# Side-chain replacements in a minibinder against HybE

The target is the [NiFe]-hydrogenase assembly chaperone HybE from Betaproteobacteria.

Target sequence: MSQRLRKAALAPPPIHPAVPRLDDPTEFLAAHYEHIWQTRMRDLSFVNAELAVDVIGFTRHQGDWLGVVVTPWFINLFLVAGGGDLWGDIPAGERRYINLPCGALQFIADNDPDIGPYQYCPLIAPVSSVPDMATARQTALDAMAAVMTPLPPPPEVESVQPPTPKPAERDVSRRGFLRALSGRR

Starting minibinder sequence: GMEEKIERARELAKILPTATFLIFAMDFLRRNFEGAEEYAKALKEQSEGMSPEQIFKELLIMVEDLQER

All structures and binding effects described here are computed predictions, not measurements.

## Glu11Trp, Leu12Phe and Asp65Leu

As far as binding the target goes, Glu11Trp, Leu12Phe and Asp65Leu are together predicted to be detrimental. In the starting design, Leu12 of helix 1 grazes the target's Arg40, Met41 and Leu44, while Glu11 and Asp65, the latter in helix 4, make no lasting contact. The mutant cannot be placed reliably on the target, so the loss cannot be traced to any one replacement. The starting design remains the incumbent.

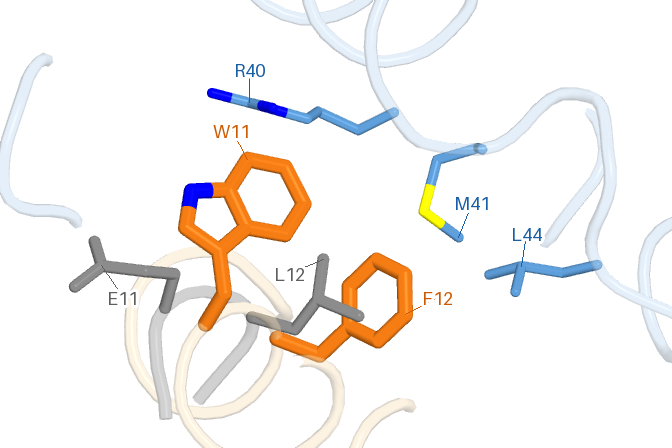
Leu12Phe and Glu11Trp near the target's Arg40, Met41 and Leu44, with old side chains in gray, new ones in orange and target residues in blue. Throughout, dashed lines are the polar contacts of just the one model drawn; the text follows the consensus of the predictions, so the two can differ.

## Ile23Leu

In this model, Ile23Leu appears to leave the binder no better or worse at binding the target. Ile23, in helix 2, rests against the target's Phe46. Leucine gives up that contact, while the binder's Met50 gains one with the target's Leu10. Either the changes offset each other or the Phe46 contact contributes little. Isoleucine stays.

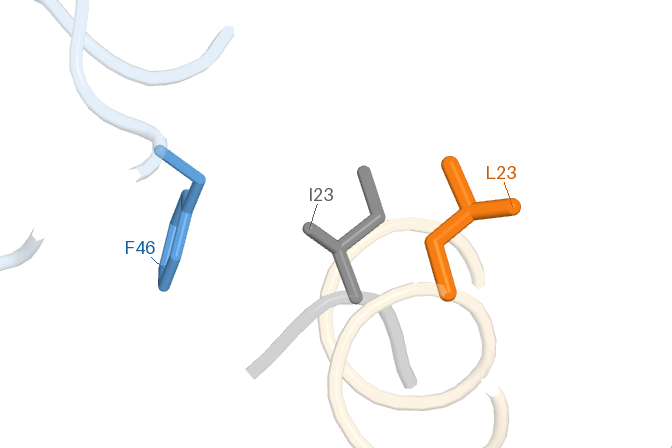
Ile23Leu beside the target's Phe46.

## Ala19Glu

Predicted binding with Ala19Glu improves. Ala19, early in helix 2, hydrogen-bonds through its backbone to the target's Tyr120. Glutamate instead forms a salt bridge with Arg95 on a target strand, although the binder's Asp27 loses contact with the target's Phe46. The gain plausibly comes from a longer side chain reaching a surface that a methyl group cannot. This mutant becomes the incumbent.

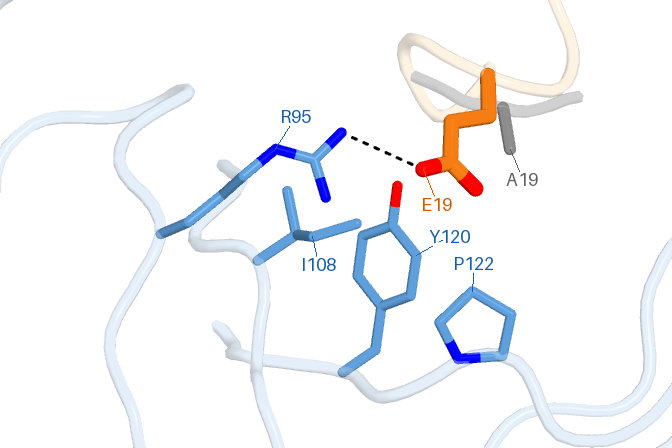
Ala19Glu among the target's Arg95, Ile108, Tyr120 and Pro122.

## Leu60Glu

With Leu60Glu in place, the target is expected to be engaged about as well as by the incumbent. Neither side chain at this helix 4 position makes lasting contact with the target, which probably explains why exchanging a hydrocarbon for a charge matters so little. Leucine is retained.

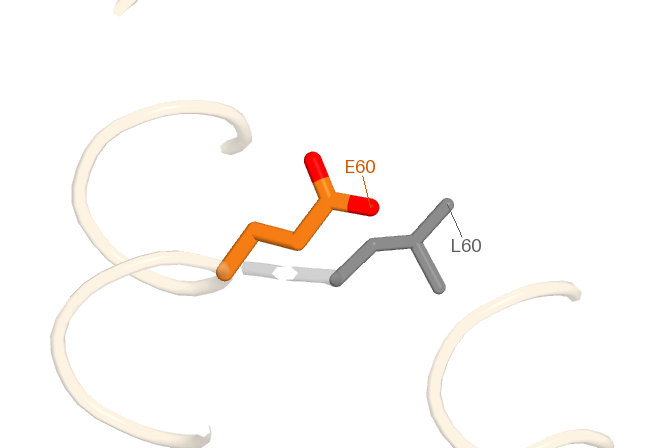
Leu60Glu, with no target residue near enough to be drawn.

## Glu48Gln

Against the incumbent, the Glu48Gln mutant ties on predicted affinity. Glu48, in a binder loop, only brushes the target's Lys7, and glutamine has no persistent partner. The negative charge seems to add little in this design, and the replacement is not adopted.

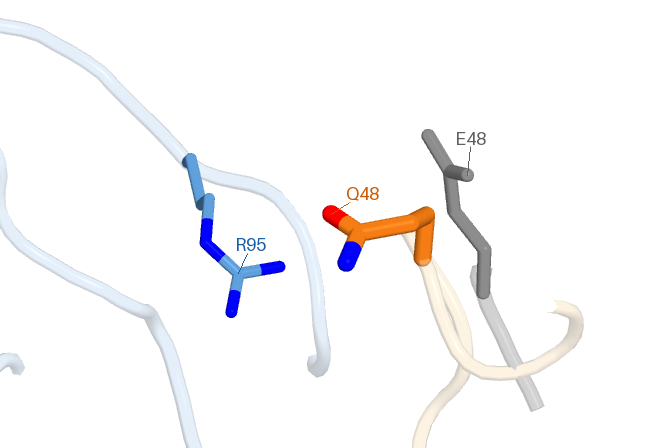
Glu48Gln near the target's Arg95.

## Thr18Ser, Gly49Asn and Lys57Glu

With the incumbent as the baseline, the combination of Thr18Ser, Gly49Asn and Lys57Glu raises predicted affinity for the target. At the start of helix 2, Thr18 makes a backbone hydrogen bond to the target's Asp110. Serine keeps it and bonds to the target's Tyr120 through both backbone and side chain. In the loop, Asn49 adds a backbone hydrogen bond to the target's Lys7, where glycine had no partner. Position 57, in helix 4, stays clear of the target. The new hydrogen bonds are a reasonable explanation, but no single replacement can be credited. All three are carried forward.

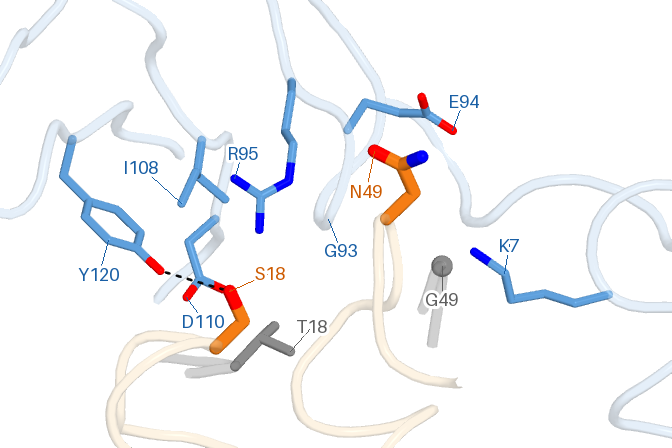
Thr18Ser and Gly49Asn with the target's Lys7, Arg95, Asp110 and Tyr120.

## Arg8Gln and Ile15Val

For binding the target, Arg8Gln with Ile15Val is predicted to be strongly detrimental. Both lie in helix 1. Arg8 hydrogen-bonds to the backbone of the target's Arg40, forms a salt bridge with Asp43 and lies along Leu44, whereas glutamine merely skims Leu44. Valine, one carbon smaller than isoleucine, still meets the target's Ile36 and Arg40 but no longer Pro113. A new backbone hydrogen bond from the binder's Glu11 to the target's Arg40 evidently does not compensate. Either shortened side chain could be responsible, and neither is kept.

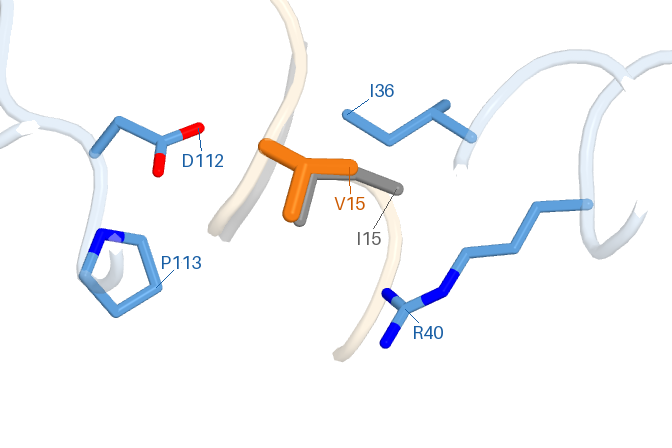
Ile15Val among the target's Ile36, Arg40, Asp112 and Pro113.

## Arg31Gln

Arg31Gln appears, in this model, to leave binding neither better nor worse. Arg31, in helix 2, hydrogen-bonds to the target's Ser45, which glutamine only just reaches. That bond therefore seems to be worth little, as is common for polar contacts that compete with water. The incumbent stands.

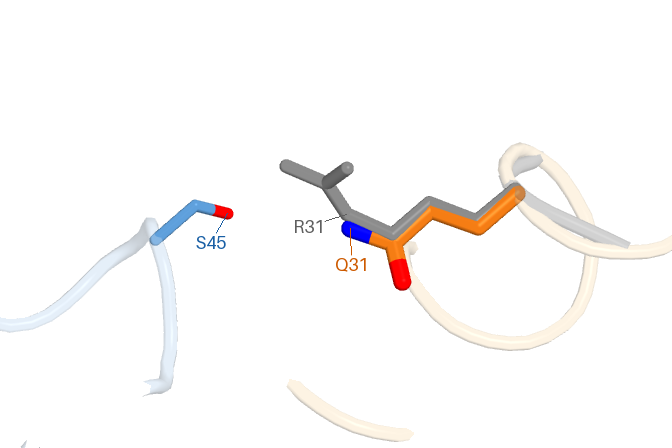
Arg31Gln near the target's Ser45, with the old binder superimposed on the new pose.

## Ile23Thr

With Ile23Thr, modelled binding improves. Threonine is branched at the beta carbon like isoleucine, but smaller and more polar, and it likewise rests against the target's Phe46. The contacts do not explain the gain. Together with the neutral leucine mutant, it suggests that this helix 2 position has no need of a large hydrophobic side chain. Thr23 enters the incumbent.

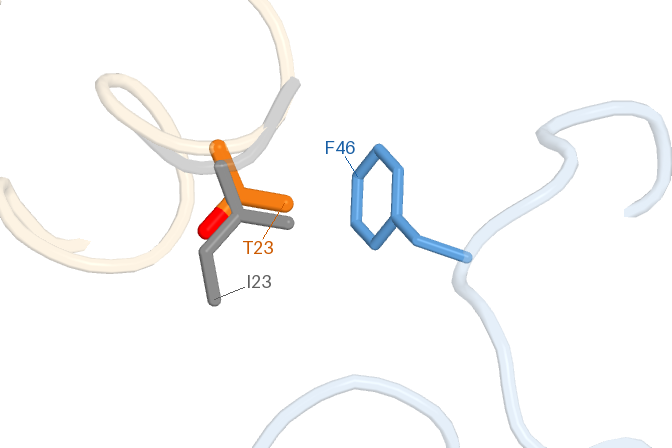
Ile23Thr beside the target's Phe46.

## Pro52Gly and Glu64Lys

With Pro52Gly and Glu64Lys in place, the target is predicted to be engaged better than by the incumbent. Both are in helix 4. Glycine gives up the contact of Pro52 with the target's Asp110, and position 64 has no partner before or after. Elsewhere, the binder's Leu12 settles against the target's Leu44, while Thr23, Phe24 and Asp27 lose their respective contacts with the target's Phe46, Leu44 and Ser45. These changes offer no clear reason for the gain, nor for crediting one replacement over the other. Both are carried forward.

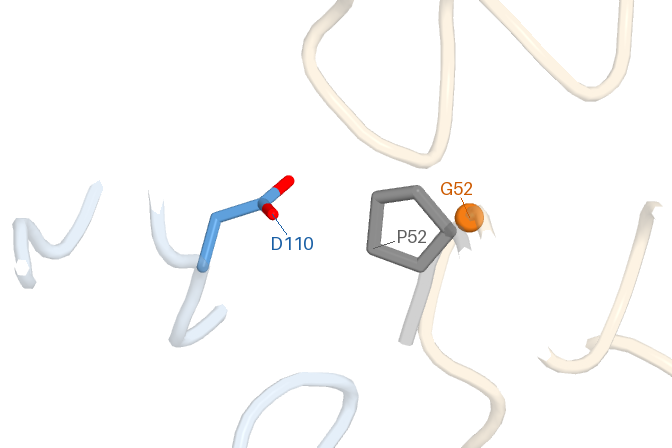
Pro52Gly next to the target's Asp110.

## Arg8Gln, Pro17Ala and Gln54His

Against the incumbent, the mutant carrying Arg8Gln, Pro17Ala and Gln54His loses heavily on predicted affinity. Gln8 keeps none of arginine's contacts with the target's Arg40, Asp43 and Leu44. In the loop before helix 2, Pro17 lies against the target's Phe74 and Tyr120, but alanine reaches only Tyr120. His54, in helix 4, preserves the contact with the target's Pro13 and adds a hydrogen bond to the backbone of Ala11. Neighbouring binder contacts also rearrange. Arg8Gln is common to both large losses so far, which makes it a suspect without isolating it. The incumbent is unchanged.

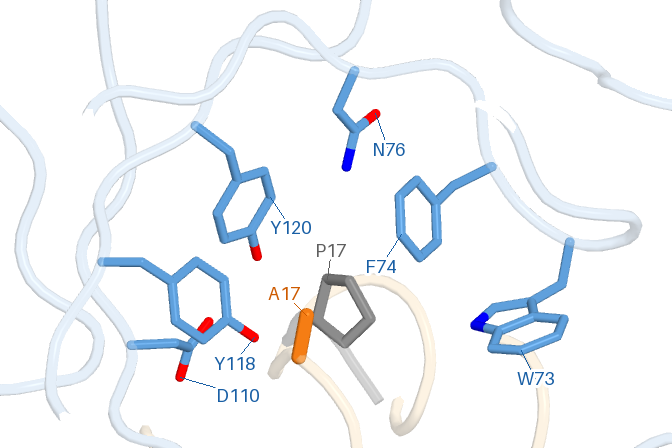
Pro17Ala among the target's Trp73, Phe74 and Tyr120.

## Gln46Leu

Taking the incumbent as the baseline, Gln46Leu keeps computed affinity about level. Gln46, in helix 3, lightly touches the target's Gln3 and Lys7. Leucine leans on the target's Arg6 instead, while the binder's Ile61 loses its contact with that residue. One nonpolar partner seems simply to displace another, and glutamine is kept.

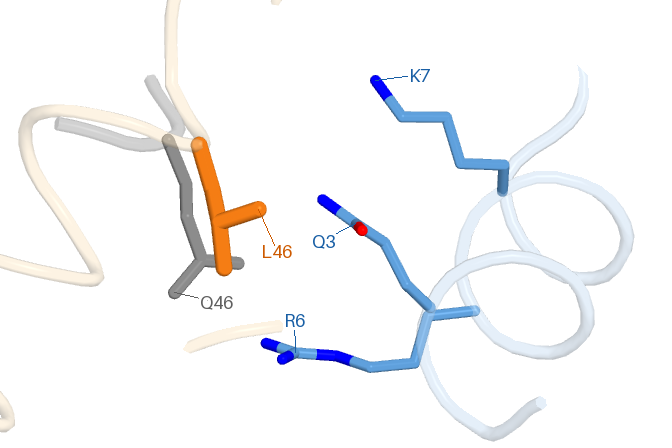
Gln46Leu near the target's Gln3, Arg6 and Lys7.

## Pro17Ala

As far as binding goes, Pro17Ala alone is predicted to be detrimental. Alanine again keeps the target's Tyr120 and loses Phe74. The binder's Arg8 and Leu12 also leave the target's Leu44, and Leu16 leaves Trp73, despite some new contacts along helix 2. Proline probably both covers the aromatic patch and stiffens the loop. The loss is smaller than in the triple mutant, suggesting that Arg8Gln, Gln54His or both added to the cost there. Proline stays.

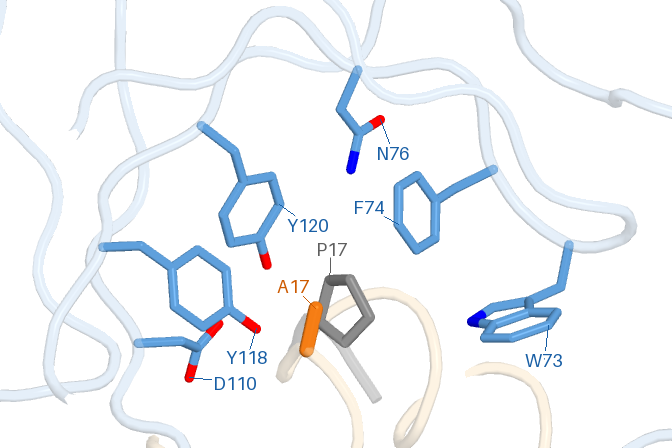
Pro17Ala with the target's Trp73, Phe74, Asn76 and Tyr120.

## Arg8His and Glu19Arg

In this model, Arg8His with Glu19Arg appears to leave the binder no better or worse at binding the target. His8 loses the polar bonds to the target's Arg40 and Asp43 but, unlike glutamine, stays firmly against Leu44. Arg19 puts a like charge near the target's Arg95, yet preserves glutamate's packing against Ile108 and Tyr120 and its backbone bond to Tyr120. The binder's Glu48 takes over the salt bridge to Arg95, and Gln54 leaves the target's Pro13.

The tie suggests that packing at positions 8 and 19 may matter more than their particular salt bridges, although the two replacements could be masking each other. Neither is adopted.

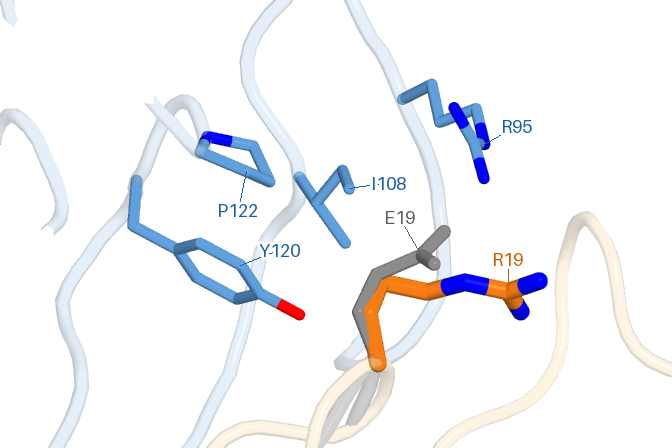
Glu19Arg among the target's Arg95, Ile108, Tyr120 and Pro122.

## Ser18Met and Glu58Pro

Predicted binding with Ser18Met and Glu58Pro worsens sharply. Methionine keeps the backbone bond to the target's Tyr120 but loses serine's side-chain bond to it and the backbone bond to Asp110. The binder's Glu19 also leaves the target's Ile108. Pro58 drops glutamate's faint contact with the target's Arg6 and, lacking an amide hydrogen, may distort helix 4; the binder's Ile61 loses Arg6 too. Contacts regained further along helix 2 seem not to make up the difference. The cost cannot be divided between the replacements, and both are discarded.

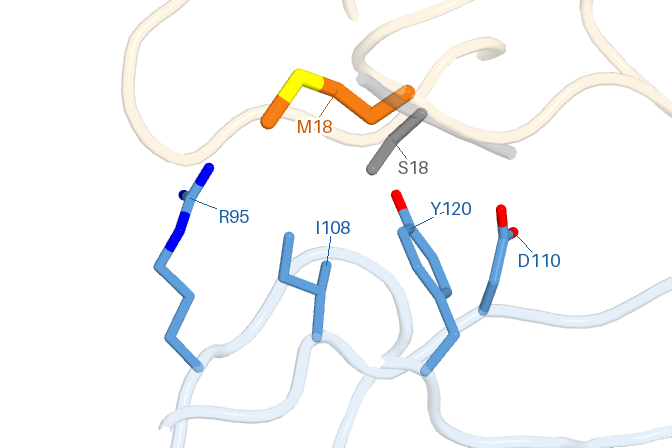
Ser18Met among the target's Arg95, Ile108, Asp110 and Tyr120.

## Ser18Glu

With Ser18Glu in place, the target is predicted to be engaged less well than by the incumbent. Glutamate forfeits the same hydrogen bonds as methionine. It forms a salt bridge with the target's Arg95, but the binder's Glu19 loses its own bridge to Arg95 and its contact with Ile108. The ion pair is thus only relocated, and new contacts from the binder's Thr20, Thr23 and Phe24 do not rescue the mutant. Position 18 appears to suit a small hydroxyl side chain better than a long one. Serine remains.

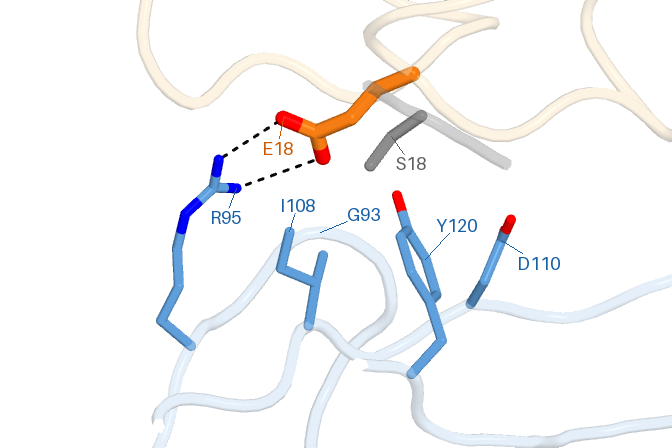
Ser18Glu with the target's Arg95, Ile108, Asp110 and Tyr120.

## Glu11Arg, Glu19His and Gln46Lys

Against the incumbent, the mutant combining Glu11Arg, Glu19His and Gln46Lys loses by a wide margin on predicted affinity. The binder shifts on the target, and none of the new residues finds a lasting partner. Position 19 loses its hold on the target's Arg95, Ile108 and Tyr120, and the light contacts at positions 11 and 46 vanish. All three replacements make the binder more positive near basic target residues, so repulsion may contribute. Since Arg19 was tolerated alongside His8, however, charge at position 19 alone is an unlikely explanation. The incumbent stands.

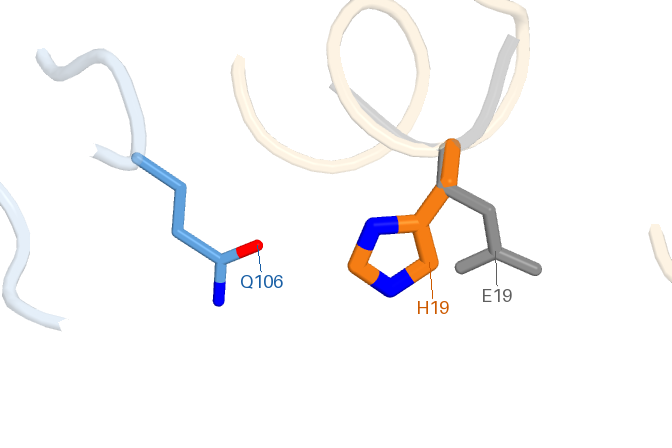
Glu19His with the target's Gln106, the old binder being superimposed on the new pose.

## The resulting design and what HybE asks of a binder

The best design carries Thr18Ser, Ala19Glu, Ile23Thr, Gly49Asn, Pro52Gly, Lys57Glu and Glu64Lys. It is predicted to bind far better than the starting design, with a confidently modelled interface.

Final sequence: GMEEKIERARELAKILPSETFLTFAMDFLRRNFEGAEEYAKALKEQSENMSGEQIFEELLIMVKDLQER

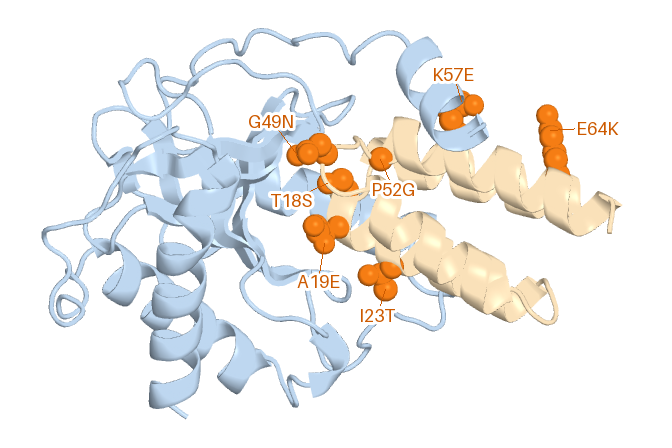
The final complex, with the target in pale blue, the binder in pale orange and side chains that differ from the start as orange spheres.

The predictions favor an interface centred on binder positions 17 to 19. These call for proline against the target's Phe74 and Tyr120, then a small serine bonding to Asp110 and Tyr120, then a long side chain lying across Ile108 and Tyr120. Glutamate in that last place also pairs with the target's Arg95. Alongside, the binder's Leu16 and Thr20 cover the target's Trp73, and Phe24 covers Phe46.

In helix 1, the predictions favor a residue at position 8 that stays against the target's Leu44, with arginine also bonding to Arg40 and Asp43. Nonpolar Leu12 and Ile15 complete this side of the interface. Threonine is preferred at position 23, while positions 31, 46, 48 and 60 tolerate the single replacements tried.

The models disfavor alanine at position 17 and long side chains at position 18. Glutamine at position 8, bulky aromatics at 11 and 12, proline within helix 4 and several added positive charges facing the target's basic residues also warrant caution, though each appears only in combination with other changes.